The target is the (2Fe-2S)-binding protein from Rhizorhabdus dicambivorans.

Target sequence: MLAADRQSHPMPGEIVPEQKFVPTISFTDVPSGKYVRHVVEGHDLLISRLRDDIYVVENLCSHQRQPLARGRIVGGSIACPVHGGMFDLRTGCAVKFPASRPIRIYASRVVDGIVEVDVGGA

Starting minibinder sequence: QKPPSEEDEEDFKDFLEFFKEEIDKGKNTPEQLASFARIELRKYREKGFDSLVERFLEELKKYSKTAREIVELLLQ

Co-folded model of the target and the binder:
Amino acid sequence: MLAADRQSHPMPGEIVPEQKFVPTISFTDVPSGKYVRHVVEGHDLLISRLRDDIYVVENLCSHQRQPLARGRIVGGSIACPVHGGMFDLRTGCAVKFPASRPIRIYASRVVDGIVEVDVGGA
Amino acid sequence: QKPPSEEDEEDFKDFLEFFKEEIDKGKNTPEQLASFARIELRKYREKGFDSLVERFLEELKKYSKTAREIVELLLQ
């Protein structure tokens, strides 16, 4: 239920996935309030910008596994264009029925004007 | 406590108009829309924008019978 894990204490012998930040698109290619679909290393991503912050989510609605692309952003959430369920872009949490399960979020950063996305793990 | 910026006002107006559209579509129950509104309004309260929350409720009270039902659910 917790969206963030600030502390993790892996058991001895447990493999902890490494971060793998990969370059994607220029920060300036994403206008505020918009997103760009980007595929990198088999990950189908929506790279969104809310004011000056970048949030990256999987391009897959958890309700019936439909693409989220072409969905509207409202109030920092994206609406699935097929059934209108909504997800918070910052946390991936479902916020409006029929969405009920979260979607995958990806850590991101901006380095020298380029959005980098952590595709590590999994 | 702090006043919303012009951008905050624009975002709020967009959300309010979207919410009215969702009421009119009739694809969600008043309870489902109240749950959605509760989540979104908490974000405004966390930013100190209680005035926008009050405005949202007042606008819905005027909008329709279903909108008034949603306001009643939010005030429980």

All structures and binding outcomes here are predictions from a modelled interface, not measurements.

## Design 1

The starting binder, our first template, receives p.Asn28Phe/p.Phe36Val/p.Lys43Ser. Its Asn28 hydrogen-bonds to target Lys96 and the Phe97 backbone, Phe36 rests against target Met86, Val95 and Lys96, and Lys43 forms a salt bridge with target Asp88.

Predicted binding is greatly reduced, and the binder cannot be placed reliably. Lost polar bonds and a smaller hydrophobic side chain could both contribute.

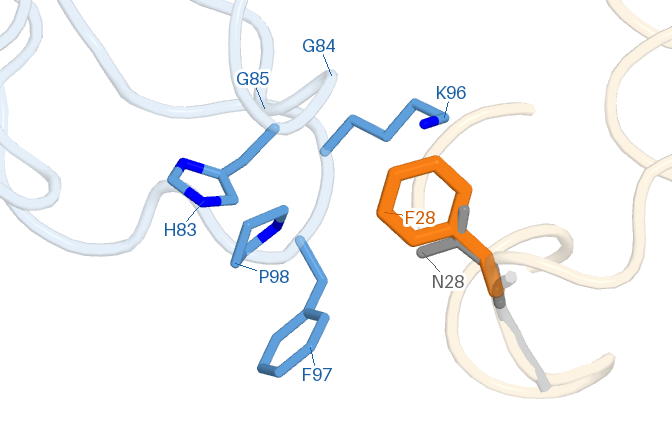
Overlay of p.Asn28Phe on the template's pose near target Lys96 and Phe97, with the old side chain gray, the new one orange and target residues blue. Each close-up shows one of several predicted models, with close polar atoms joined by dashes; the discussion ignores those that don't recur across predictions.

## Design 2

In p.Phe18Val/p.Asn28Glu, the same loop asparagine changes along with Phe18, which lies in helix 1 against target Arg72, Val74 and Met86.

The modelled interaction gets much weaker, with no dependable pose. Valine may be too short to replace the ring, though the loop mutation could also be responsible.

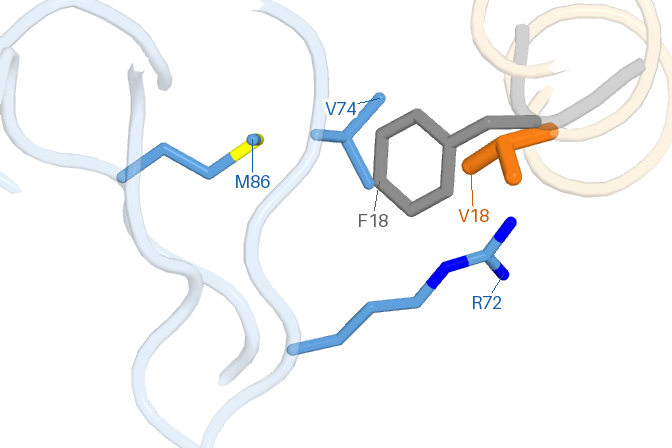
Overlay of p.Phe18Val on the template's pose, by target Arg72, Val74 and Met86.

## Design 3

Both mutations in p.Leu33Tyr/p.Ile39Val fall in helix 2, where Leu33 grazes target Lys96 and Ile39 leans on target Val95.

Predicted binding drops sharply, and the arrangement is uncertain. Tyrosine might crowd its surroundings, while valine offers target Val95 less surface.

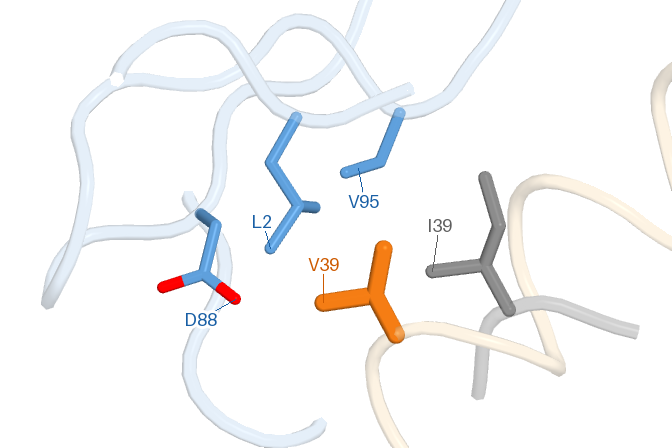
The p.Ile39Val mutation beside target Asp88 and Val95.

## Design 4

Next comes p.Asp14Glu/p.Asn28Gln/p.Glu40Gln. Binder Asp14 pairs with target Arg72, Asn28 bonds to target Lys96 and Phe97, and Glu40 skims target Gly75, Ser77 and Val95.

Predicted binding is improved, and this design becomes the template. Gln28 keeps the hydrogen bond to the target's Phe97 backbone and also packs against that residue. Glu14 loses the salt bridge, and Gln40 only brushes target Gly75. The longer loop amide plausibly helps, but its effect is not isolated.

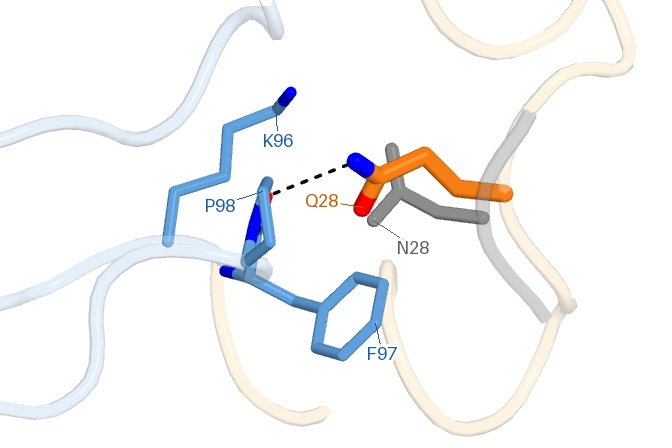
The p.Asn28Gln mutation with target Lys96, Phe97 and Pro98.

## Design 5

With p.Glu14Asp/p.Ile39Tyr, aspartate returns in place of a glutamate that only grazes target Arg72, Ile73 and Val74, and a ring replaces the isoleucine on target Val95.

The modelled interaction gets stronger, so both mutations pass into the template. Asp14 regains its salt bridge to target Arg72. Tyr39 lies against target Val95 and Asp88 and hydrogen-bonds to the latter, while binder Gln40 settles onto target Gly75. Tyrosine's ring and hydroxyl seem suited to this partly greasy, partly charged patch, although the restored bridge may share the credit.

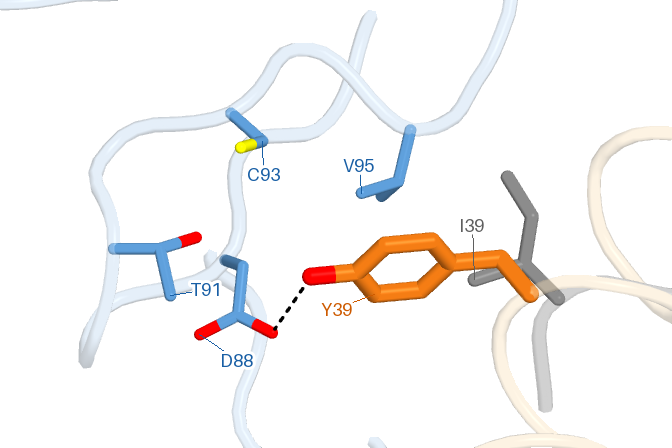
The p.Ile39Tyr mutation among target Asp88, Thr91, Cys93 and Val95.

## Design 6

The new template receives p.Phe18Val/p.Gln28Glu. Its Phe18 covers target Val74 and Met86, while Gln28 lies along target Lys96 and Phe97, bonding to the latter's backbone.

Predicted binding is far weaker, without a trustworthy pose. Besides the loss of the ring, glutamate's inability to donate a hydrogen bond as glutamine does may matter.

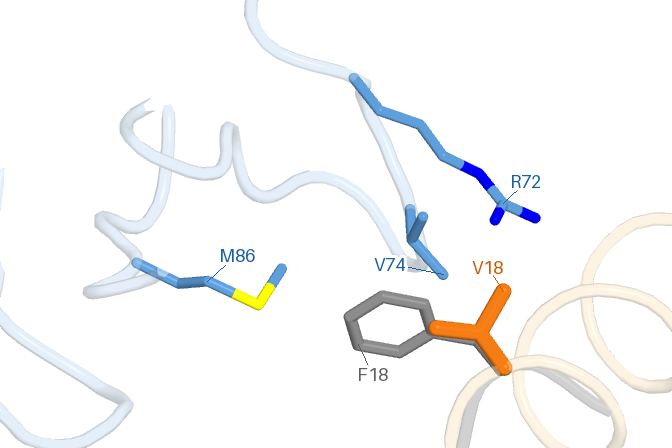
Target Arg72, Val74 and Met86 around p.Phe18Val, overlaid on the template's pose.

## Design 7

In p.Glu10Asp/p.Phe18Leu/p.Gln28Met, the same two contact residues change alongside Glu10, which has no lasting target partner.

The modelled interaction weakens greatly, leaving the placement unclear. Hydrophobic character alone may not replace a flat ring at position 18 or an amide at 28.

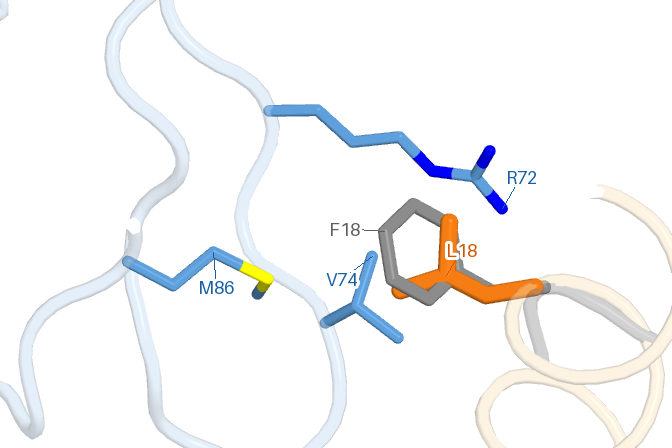
Overlay of p.Phe18Leu on the template's pose, near target Val74 and Met86.

## Design 8

The pair p.Phe18Val/p.Pro30His alters the ring over target Val74 and Met86, and a proline with no stable target contact.

Predicted binding is greatly reduced. Val18 reaches target Val74 but not Met86, and His30 finds no steady partner. Binder Glu21 loses its bridge to target Arg72, and Glu7 trades a backbone hydrogen bond with target Arg51 for a bond to target Ser32. The missing ring is the likeliest cause, though replacing proline could affect helix 2.

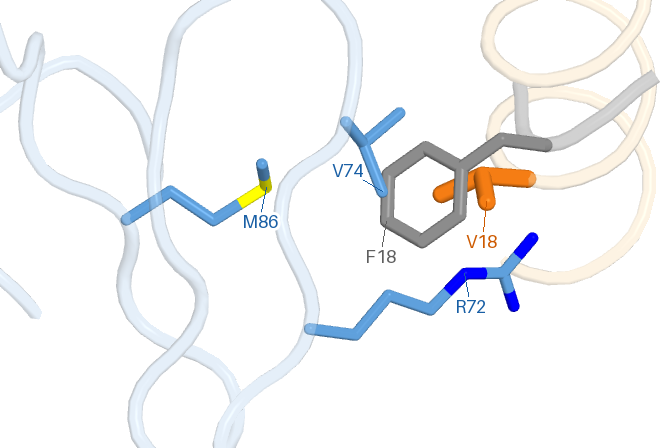
The p.Phe18Val mutation facing target Arg72, Val74 and Met86.

## Design 9

Three rings change in p.Phe15Thr/p.Phe18Glu/p.Phe36Ile. Together they cover target Val74, Met86, Val95 and Lys96.

The modelled interaction gets far weaker, and no reliable complex emerges. Shrinking the hydrophobic face while adding a charge probably suits this largely nonpolar patch poorly.

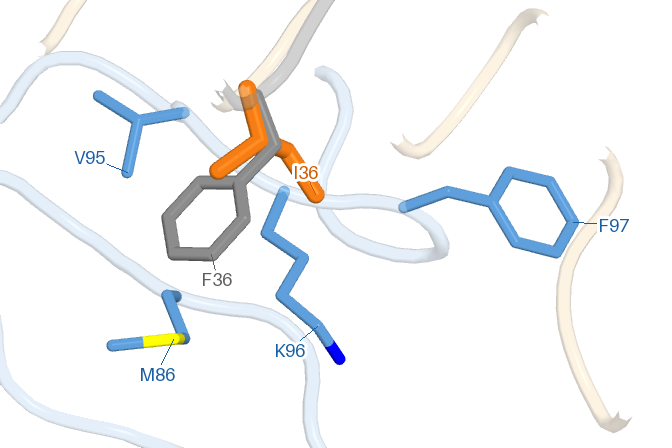
Overlay of p.Phe36Ile on the template's pose, by target Met86, Val95 and Lys96.

## Design 10

The mutations p.Glu7Lys/p.Glu21Asp affect two helix 1 acids: Glu7 pairs with target Arg51, and Glu21 with target Arg72.

Predicted binding is reduced. Lys7 retains the packing and backbone hydrogen bond with target Arg51 but loses the salt bridge, and Asp21 has no steady contact. Reversed charge and shorter reach are plausible explanations.

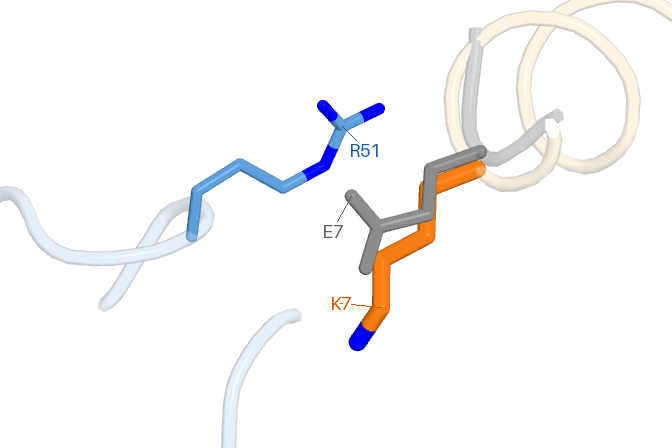
The p.Glu7Lys mutation beside target Arg51.

## Design 11

In p.Asp14Phe/p.Phe15Gln, the acid paired with target Arg72 becomes aromatic, and the ring on target Val74 becomes polar.

Predicted binding falls steeply, with the pose in doubt. Each new side chain appears mismatched to its predecessor's partner.

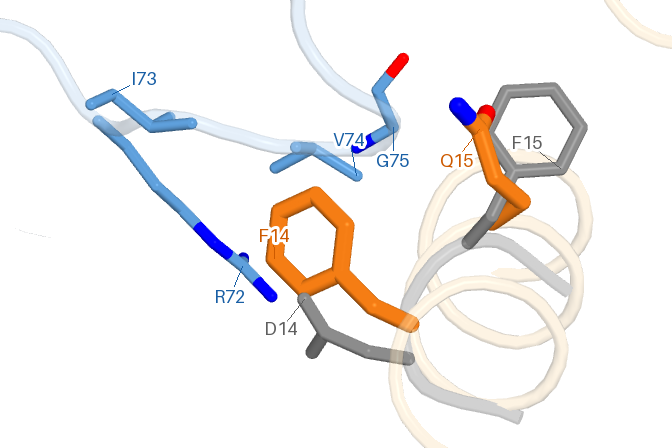
Overlay of p.Asp14Phe/p.Phe15Gln on the template's pose, near target Arg72 and Val74.

## Design 12

Here p.Asp14Asn/p.Phe18Tyr/p.Gln28Val changes the bridge to target Arg72, the ring on target Val74 and Met86, and the amide bonded to target Phe97.

The modelled interaction is much weaker. Tyr18 keeps the ring's contacts and adds target Arg72, but Asn14 and Val28 merely brush the target. Binder Glu7 again trades its backbone bond for one to target Ser32. The lost polar bonds seem a likelier cause than the tyrosine.

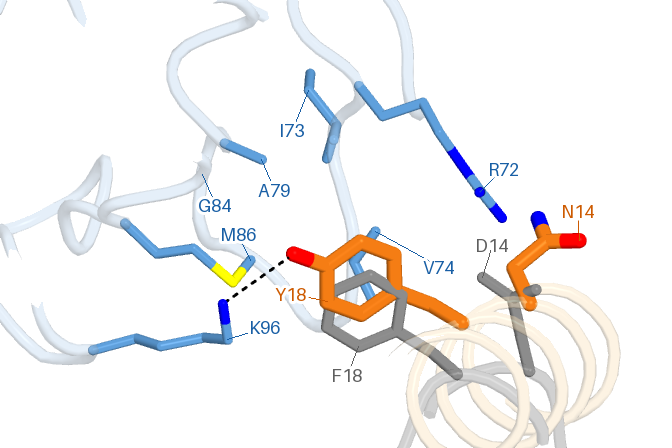
The p.Asp14Asn/p.Phe18Tyr mutations with target Arg72, Val74 and Met86.

## Design 13

With p.Asp14Val/p.Gln28Val, the partners of target Arg72 and Phe97 change while binder Phe18 stays.

Predicted binding is sharply reduced. Both valines make only glancing contact, binder Glu7 loses its backbone bond with target Arg51, and Gln40 stops packing against target Gly75. Keeping the ring apparently cannot make up for these losses.

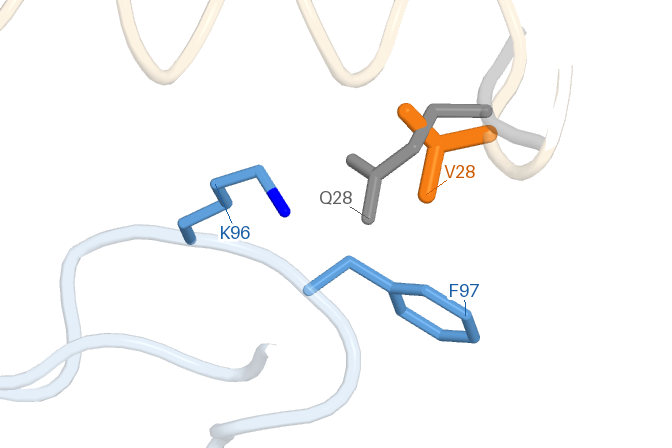
The p.Gln28Val mutation near target Lys96 and Phe97.

## Design 14

In p.Phe18Thr/p.Glu22Asp/p.Gln28Lys, the ring on target Val74 and Met86 changes with two neighbours of target Lys96, including its salt-bridge partner, binder Glu22.

A far weaker modelled interaction follows, with no clear placement. Beyond the lost ring, aspartate may fall short of target Lys96, and the new lysine may repel it.

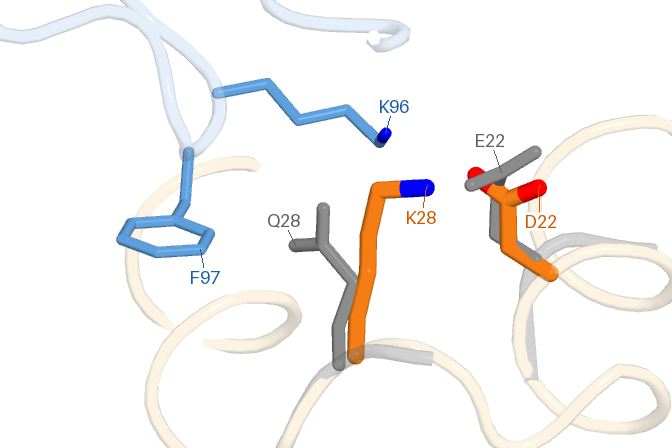
Overlay of p.Glu22Asp/p.Gln28Lys on the template's pose, by target Lys96 and Phe97.

## Design 15

The pair p.Gln28Phe/p.Lys43Val replaces the amide bonded to target Phe97 and a lysine that engages target Asp88 and the Gly75 backbone.

Predicted binding is much reduced, and the geometry is unresolved. Neither new side chain can form hydrogen bonds, which may explain the loss.

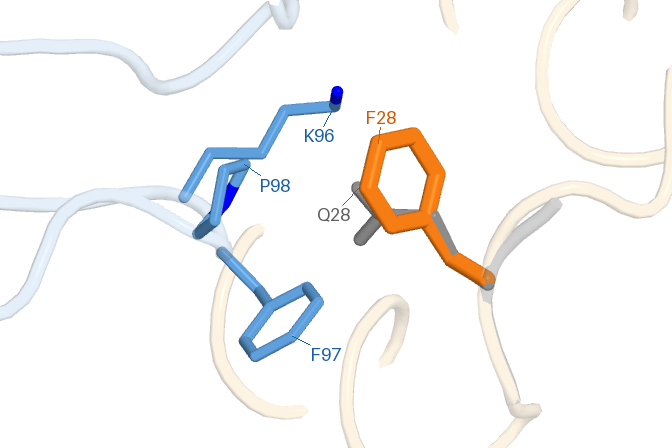
Overlay of p.Gln28Phe on the template's pose, near target Lys96, Phe97 and Pro98.

## Design 16

Next is p.Asp11Asn/p.Lys43Tyr. Binder Asp11 forms a salt bridge with target Arg51, as Lys43 does with target Asp88.

The modelled interaction gets much weaker. Asn11 has no stable partner, and Tyr43 rests on target Arg90 instead. Binder Glu7 loses its bridge and backbone bond to target Arg51. New contacts, from Glu7 to target Ser32 and Phe18 to target Arg72, seemingly cannot offset the lost charge pairs.

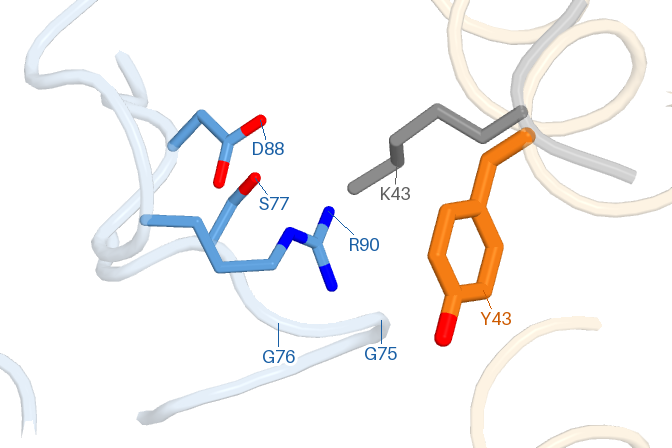
The p.Lys43Tyr mutation among target Gly75, Asp88 and Arg90.

## Design 17

In p.Gln32Val/p.Lys43Arg, a glutamine lying against target Phe97 shrinks, and the lysine at target Asp88 and Gly75 becomes another base.

Predicted binding drops greatly, with no credible pose. Positive charge alone may be insufficient at position 43, or Gln32 may be important in itself.

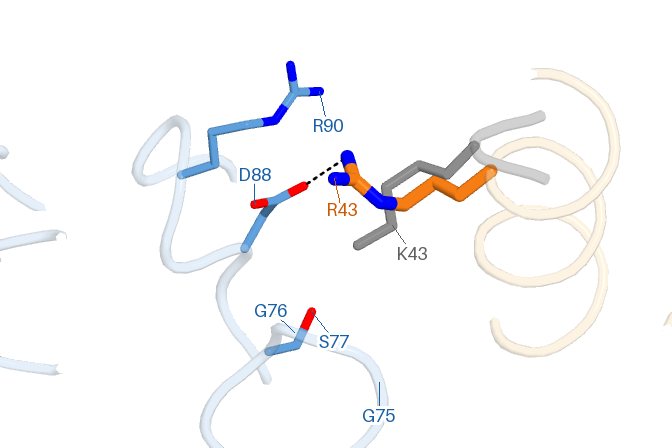
The p.Lys43Arg mutation near target Gly75, Asp88 and Arg90.

## Design 18

The mutations p.Glu21His/p.Gln40Arg replace an acid paired with target Arg72 and the glutamine against target Gly75.

The modelled interaction becomes far weaker and its pose uncertain. Histidine presumably forfeits the salt bridge, while arginine adds bulk and positive charge near an already basic surface.

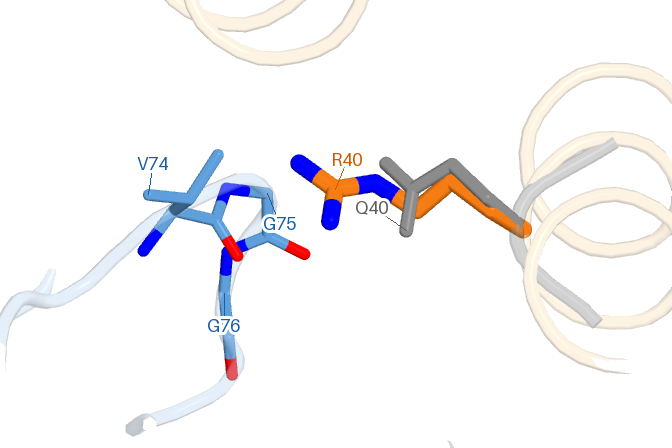
Overlay of p.Gln40Arg on the template's pose, by target Val74, Gly75 and Gly76.

## Design 19

Helix 2 receives p.Phe36Met/p.Gln40Asp/p.Lys43Met. Its Phe36 covers target Met86, Val95 and Lys96, Gln40 meets target Gly75, and Lys43 bonds to target Gly75 and Asp88.

Predicted binding is greatly reduced, and the new contacts cannot be assigned. Losing the ring may cost packing, and a more negative helix may suit target Asp88 poorly.

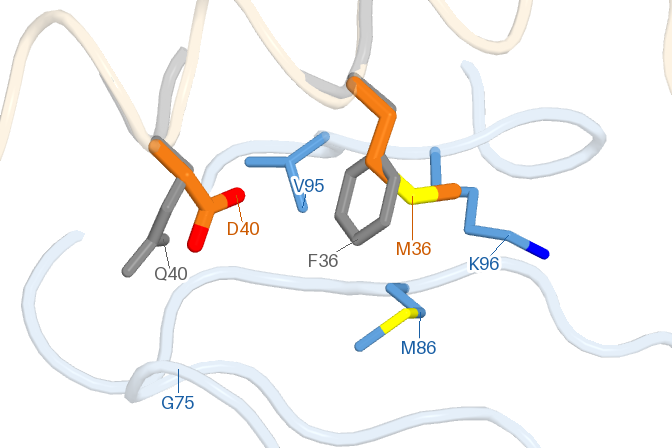
Overlay of p.Phe36Met/p.Gln40Asp on the template's pose, near target Gly75, Met86 and Val95.

## What the predictions favor

Design 5 is the best overall, carrying p.Asn28Gln/p.Ile39Tyr/p.Glu40Gln relative to the start. Its predicted binding is greatly improved, and its interface is modelled with confidence.

Final sequence: QKPPSEEDEEDFKDFLEFFKEEIDKGKQTPEQLASFARYQLRKYREKGFDSLVERFLEELKKYSKTAREIVELLLQ

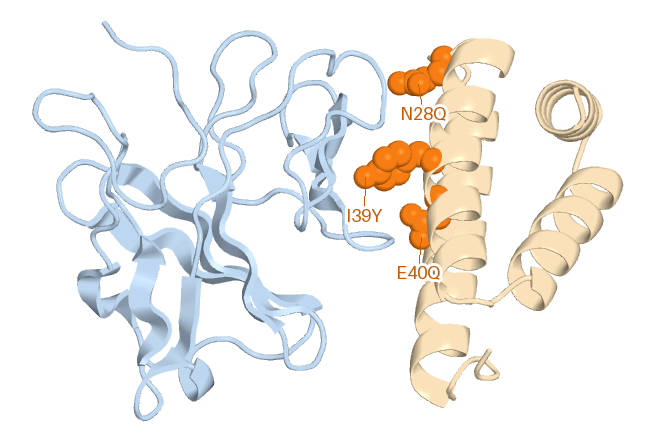
The final complex, with the target pale blue, the binder pale orange and side chains that differ from the start as orange spheres.

The predictions favor an aromatic centre, with binder Phe15, Phe18 and Phe36 covering target Val74, Met86 and Val95. Along helix 1 they favor acids: positions 7, 8 and 11 for target Arg51, Asp14 and Glu21 for target Arg72, and Glu22 for target Lys96. Binder Gln28 and Gln32 meet target Phe97, while binder Tyr39, Gln40 and Lys43 supply packing and polar bonds around target Asp88 and Gly75.

Because every design combines mutations, individual preferences remain inferences. The models argue against replacing the central rings with smaller side chains, neutralizing or reversing paired charges, shortening binder Glu21 or Glu22, and giving up the amide at position 28 or the lysine at 43.